Scientist: Which surface of the target does the binder cover?

Colleague: A patch of strands with adjoining loop and helix residues, mixing aromatic and charged side chains, on an archease domain-containing protein from Planctomycetota. The structures and binding effects here are a prediction model's plausible guesses, not measurements.

Scientist: The target sequence is: MEEYFFLDNIATADVAIESRGDTLEELFSASATATFEVMADTREIQLEIKKVLHLENSEIDGLLFDWLAEIIYLKDSECMLFGKYVINVTKNRNYQLDAEIFGEEINQTRHDLRCDVKAITFHLFEVYKKNGKWISRFILDL

The 75-residue minibinder starts as: MTYEDVVKRVLEEFPDLKAKLVEAKNGTILLRVKDEDEHIRLYELPSEEELEIFYEKVRENLRELREEFREEAEQ

Predicted starting complex, target first:
Amino acid sequence: MEEYFFLDNIATADVAIESRGDTLEELFSASATATFEVMADTREIQLEIKKVLHLENSEIDGLLFDWLAEIIYLKDSECMLFGKYVINVTKNRNYQLDAEIFGEEINQTRHDLRCDVKAITFHLFEVYKKNGKWISRFILDL
Amino acid sequence: MTYEDVVKRVLEEFPDLKAKLVEAKNGTILLRVKDEDEHIRLYELPSEEELEIFYEKVRENLRELREEFREEAEQ
């Protein structure tokens, strides 16, 4: 079951998030959903355009960071918002992520835009597994 | 103080932890700390001039984190 929570305030220009999943795929999806909920109501994002991406990292914390950094980058470079993620995480020698992400171009007339997310930060970034559940806490720079 | 001195101090003060420097893909140098339960925490290293203040913040954060997990494990 994927879950996320907005944590009470660390600074006026930051948002802290805790995300949870029973699998790595759920954790990554929850983290992405929470990130884009900062920017818009993700249920209003139409799933018209698909992007495909592949990431590798030797460590799961690095992979999660790279995942969030990449979707934030694509939001800016493609002028898109994303609302659905189909994710596969495998480990051979490294962790490998293959994802299909779905969304649409930003429409300032139709989308009720909230805050922009500038970046994922390493500040207090953490990942762990407890009682069979993956948990991450991270801070977005607005 | 150097970045390596930060790692050395963490290992001396918290001998049950693992700590190392890692470089992120964007070139950022990080202190990566891992406890015996595989709980991973990252810290972005500041300039060397700020490392004494940085270490004090890391020390406080690590103490809080260990207390948080100790309380959860006992429940």
């Amino acid at each position: 079951m994927e879950e996320y929570f907005f944590l009470d305030n660390i600074a006026t220009a930051d948002v802290a998030i805790e995300s949870r999943g029973d699998t790595l795929e759920e954790l990554f999806s929850a983290s992405a959903t929470a990130t884009f909920e900062v920017m818009a109501d993700t249920r209003e994002i139409q799933l018209e355009i698909k992007k495909v991406l592949h990431l590798e990292n030797s460590e799961i914390d690095g992979l999660l960071f790279d995942w969030l950094a990449e979707i934030i980058y694509l939001k800016d470079s493609e002028c898109m918002l994303f609302g659905k993620y189909v994710i596969n995480v495998t480990k051979n020698r490294n962790y490998q992520l293959d994802a299909e992400i779905f969304g649409e171009e930003i429409n300032q007339t139709r989308h009720d835009l909230r805050c922009d997310v500038k970046a994922i930060t390493f500040h207090l970034f953490e990942v762990y597994k407890k009682n069979g559940k993956w948990i991450s806490r991270f801070i977005l720079d607005l | 103080m150097t970045y390596e001195d930060v790692v050395k101090r963490v290992l001396e003060e918290f001998p049950d932890l693992k700590a190392k420097l890692v470089e992120a893909k964007n070139g950022t140098i990080l202190l990566r700390v891992k406890d015996e339960d595989e709980h991973i925490r990252l810290y972005e290293l500041p300039s060397e001039e700020e490392l004494e203040i940085f270490y004090e913040k890391v020390r406080e954060n690590l103490r809080e984190l260990r207390e948080e997990f100790r309380e959860e494990a006992e429940q």

What does N61H, in the binder's second helix, do?

Colleague: Predicted affinity is essentially unchanged, so the start remains the working design. Neither version is placed reliably on the target, leaving no contacts to compare.

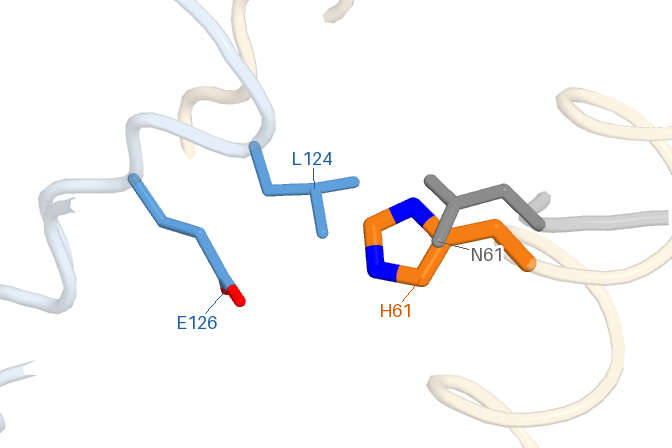
N61H is shown with target L124 and E126, with the old side chain gray, the new one orange and target residues blue. Here and below, any dashes link polar atoms that lie close in one sampled model; only those that persist from model to model count as bonds in the text.

Scientist: And K34V, in the second strand?

Colleague: A large predicted gain, and this mutant becomes the working design. The binder now docks convincingly, yet V34 makes no lasting target contact. Valine favors strands, so it may help by stabilizing the binder's sheet.

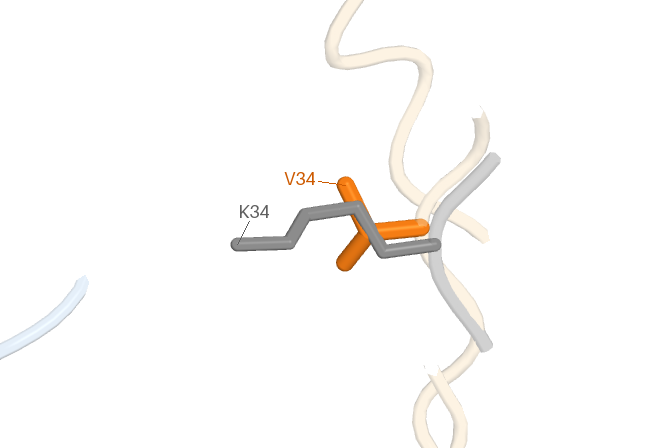
K34V is shown with no target residue close enough to draw.

Scientist: What about L30Y in the second strand, I40L and R41N in the third, and A73P in the second helix?

Colleague: Predicted affinity decreases sharply, and the mutant is dropped. Previously, binder L30 lay against target F122, binder I40 met target D61 and paired backbones with V127, binder R41 formed a salt bridge with target E126, and binder A73 grazed target K130. Now no reliable docking remains. Losing the charge or putting proline in a helix could hurt, but no substitution is isolated.

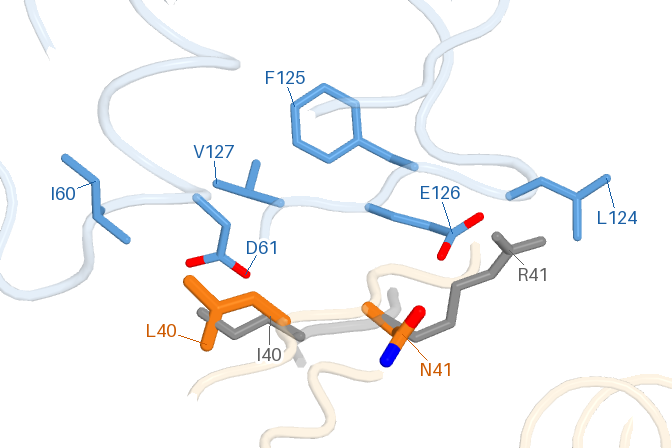
I40L and R41N are shown with target I60, D61, L124, F125, E126 and V127.

Scientist: How does N61H fare alongside F69A, also in the second helix?

Colleague: It gives a predicted gain, and both are kept. Binder N61 brushed target L124, and binder F69 brushed target Y128 and K130; neither replacement holds a contact. Binder R32 now rests against target D61, while binder E72 loses its salt bridge to target K130. These shifts don't clearly explain the gain.

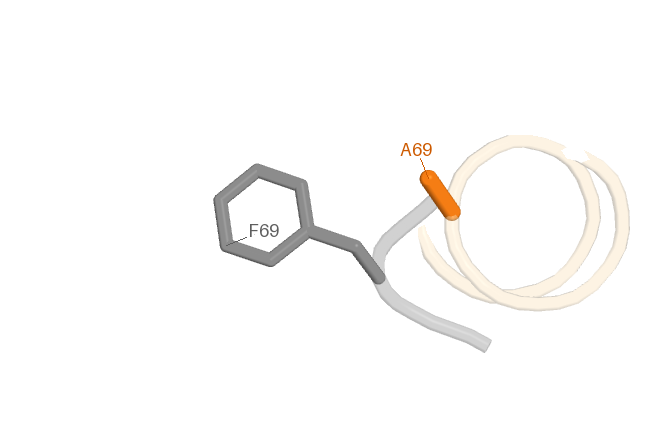
F69A is shown with the old binder laid onto the new pose.

Scientist: What happens with E38G, in the third strand?

Colleague: Predicted affinity holds level, and E38 stays. It only skimmed target V127 and Y128, and glycine still skims V127, so little seems at stake.

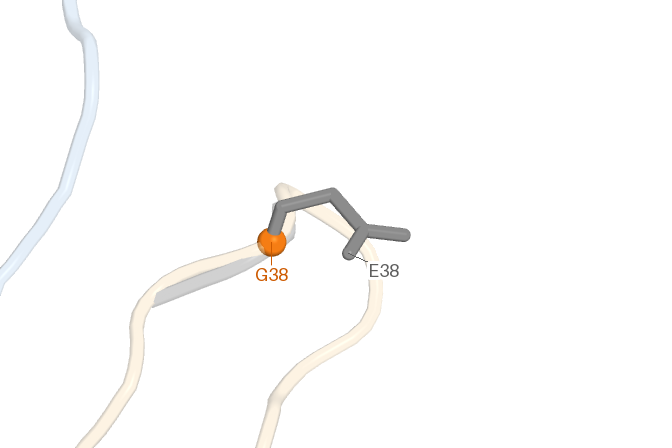
E38G is shown in close-up.

Scientist: And E44L, further along that strand?

Colleague: A large predicted loss, so it is discarded. Glutamate lightly touched target F122, whereas leucine has no stable contact. Binder R32 and L42 stop packing against target D61, and binder R41 replaces H39 in packing against target E126. The substitution may disturb how the sheet sits.

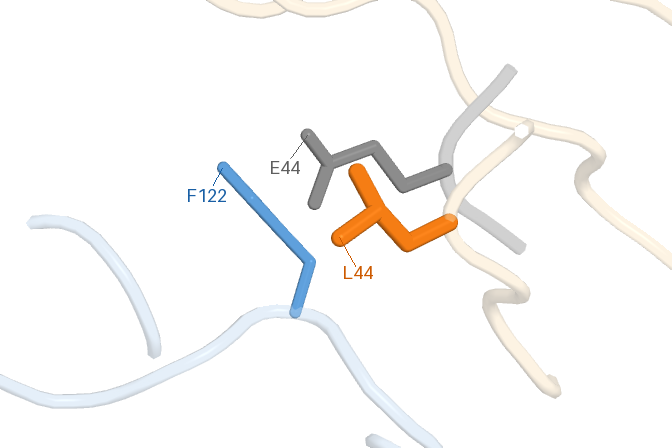
E44L is shown with target F122.

Scientist: What about E38L with its neighbor H39W?

Colleague: Predicted affinity decreases greatly, and neither is kept. Binder E38 was peripheral, but H39 hydrogen-bonded to target E126 and lay against E126 and Y128. The mutant has no dependable placement. Bulky tryptophan may spoil that polar fit, though leucine could contribute.

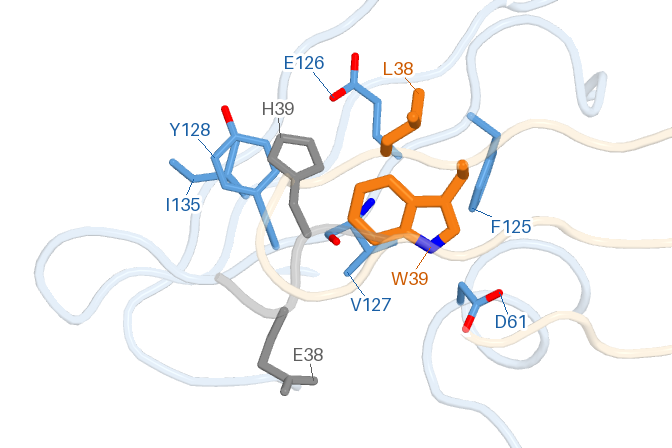
H39W and E38L are laid onto the earlier pose, with target D61, F125, E126, V127, Y128 and I135.

Scientist: How about R32Y, in the second strand?

Colleague: That brings a large predicted loss, so arginine stays. It formed salt bridges with target E59 and D61, and with tyrosine the docking becomes uncertain. This acidic pair probably needs a positive partner, which a neutral ring cannot supply.

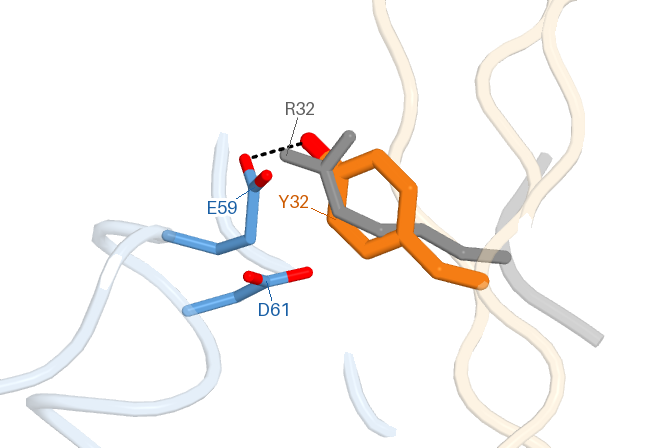
R32Y is shown with target E59 and D61.

Scientist: And S47P in a loop, with R66E in the second helix?

Colleague: There is no appreciable predicted change, and the working design stands. Neither position holds onto the target before or after. Binder R32 loses its packing against target D61, apparently at little cost.

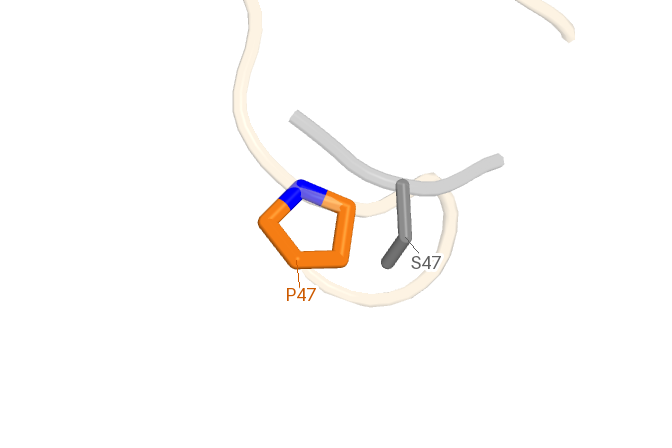
S47P is shown in close-up.

Scientist: What do L30W, H39V, I40F and L42K do together in the sheet?

Colleague: They cause a large predicted loss and are dropped. Binder L42 had nestled against target D61, F122 and F125, pairing backbones with F125. Binder L30 covered target F122, binder H39 bonded to target E126, and binder I40 paired with target V127. No trustworthy placement survives. Crowding by larger rings or burying lysine beside phenylalanines could be responsible, but the effects can't be separated.

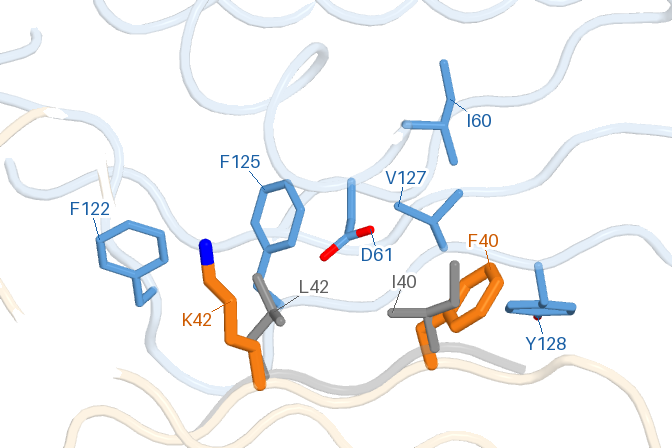
L42K and I40F are laid onto the earlier pose, with target I60, D61, F122, F125, V127 and Y128.

Scientist: What about Y55W, K57E, L65G and E72D, all in the second helix?

Colleague: Predicted affinity increases, and all are carried forward. None of the old residues held a contact, and among the new ones only D72 does, forming a salt bridge with target K130. The shorter acid may suit that spacing. Binder Y43 and H61 also gain packing against target L124, and binder R41 against target E126. Meanwhile, binder K20 loses its salt bridge to target E59, and binder R32 and H39 lose some packing. No single substitution can take the credit.

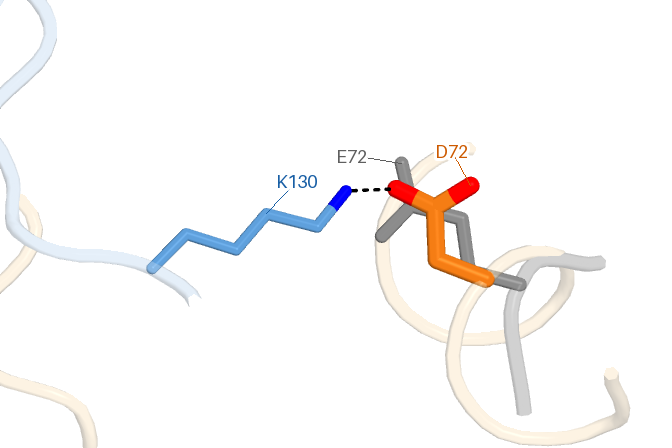
E72D is shown with target K130, the old binder laid onto the new pose.

Scientist: And L30V, in the second strand?

Colleague: A predicted gain, and valine joins the working design. Like leucine, it sits against target F122, but binder Y43 and E44 now reach target H123, with E44 adding a backbone hydrogen bond. The smaller, strand-favoring side chain may let the sheet settle closer to that target loop.

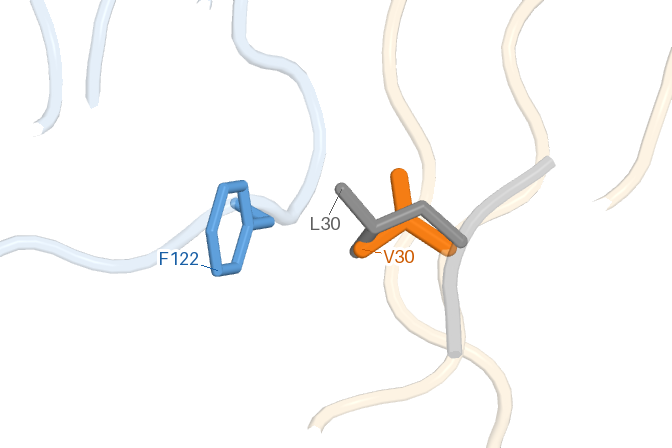
L30V is shown with target F122.

Scientist: What does E57S do in the second helix?

Colleague: Predicted affinity stays about the same, so E57 remains. Its glancing contact with target H123 disappears, while binder E44 gains a hydrogen bond to the backbone of target F122. Both changes may be minor, or may cancel.

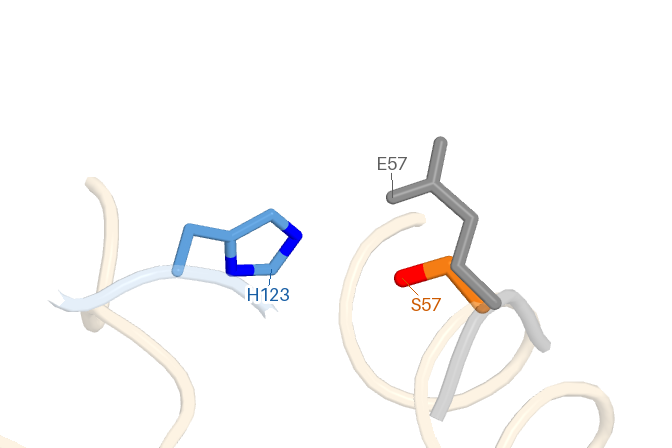
E57S is shown with target H123.

Scientist: And E38A, in the third strand?

Colleague: The prediction is neutral, and the mutant is not adopted. Alanine grazes target V127 and Y128 as glutamate did. As with glycine, this suggests the charge is dispensable.

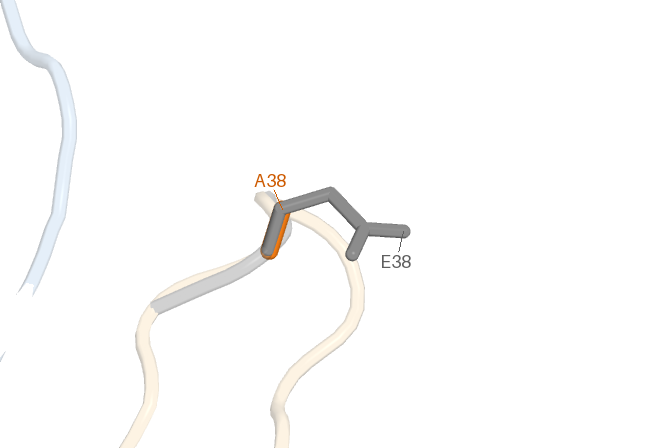
E38A is shown in close-up.

Scientist: How about E38I with L42M, on the same strand?

Colleague: Predicted affinity decreases steeply, and both are rejected. Isoleucine keeps the faint contacts and adds one with target K129. Methionine retains the backbone bonds to target L124 and F125 and the packing against F122 and F125, but loses D61. Branched leucine may fill this spot better, although E38I could share the blame.

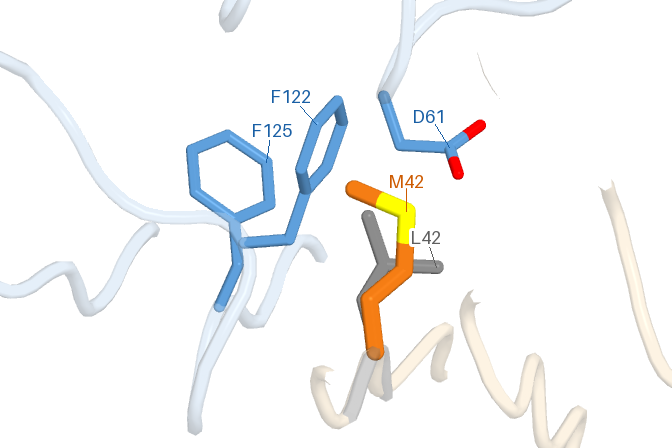
L42M is shown with target D61, F122 and F125.

Scientist: What about Y43H and E44A, also on that strand?

Colleague: A predicted loss, so the working design stands. Binder H43 still meets target L124, and binder A44 target F122, but both positions lose target H123, including the backbone hydrogen bond. Binder F54 loses H123 too. The smaller side chains probably support that loop less well.

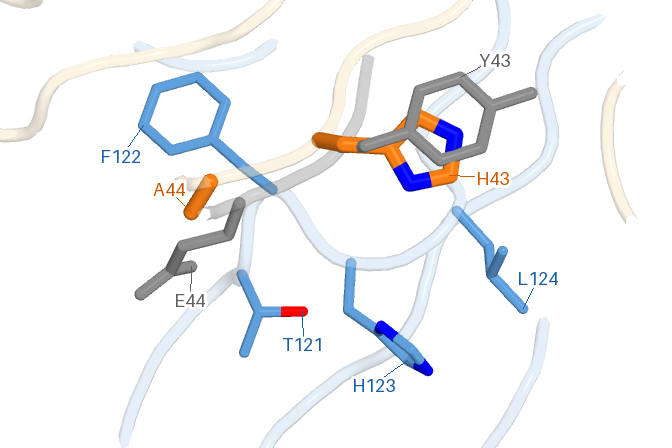
Y43H and E44A are shown with target T121, F122, H123 and L124.

Scientist: Which design is best overall?

Colleague: The one carrying L30V, K34V, Y55W, K57E, N61H, L65G, F69A and E72D. It shows a large predicted gain over the start and a confidently modelled interface. Its sequence is: MTYEDVVKRVLEEFPDLKAKLVEAKNGTIVLRVVDEDEHIRLYELPSEEELEIFWEEVREHLREGREEAREDAEQ

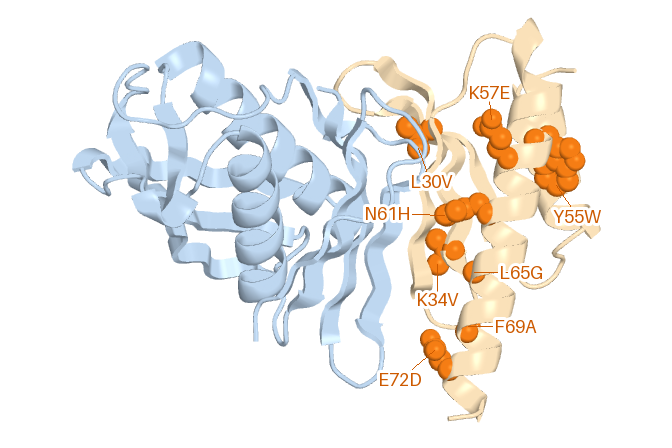
The final complex is shown with the target pale blue, the binder pale orange and side chains that differ from the start as orange spheres.

Scientist: So what does this target want from a binder?

Colleague: The predictions favor a strand that pairs backbones with target L124, F125 and V127, here through binder I40 and L42. Moderately sized aliphatic side chains suit the aromatic patch, with binder V30 on target F122 and binder L42 on target F122 and F125. Binder Y43, E44 and F54 gather around target H123.

Around that core they favor complementary polar groups: binder R32 for target E59 and D61, binder H39, R41 and H61 for target E126, and binder E68 and D72 for target R137 and K130, respectively. Valine is favored at binder position 34 even without direct contact, and position 38 tolerates small residues.

They argue against trading R32 for a neutral ring or E44 for leucine. Less certainly, because those substitutions came in groups, they disfavor bulkier aromatics at binder positions 30, 39 and 40, and replacing L42.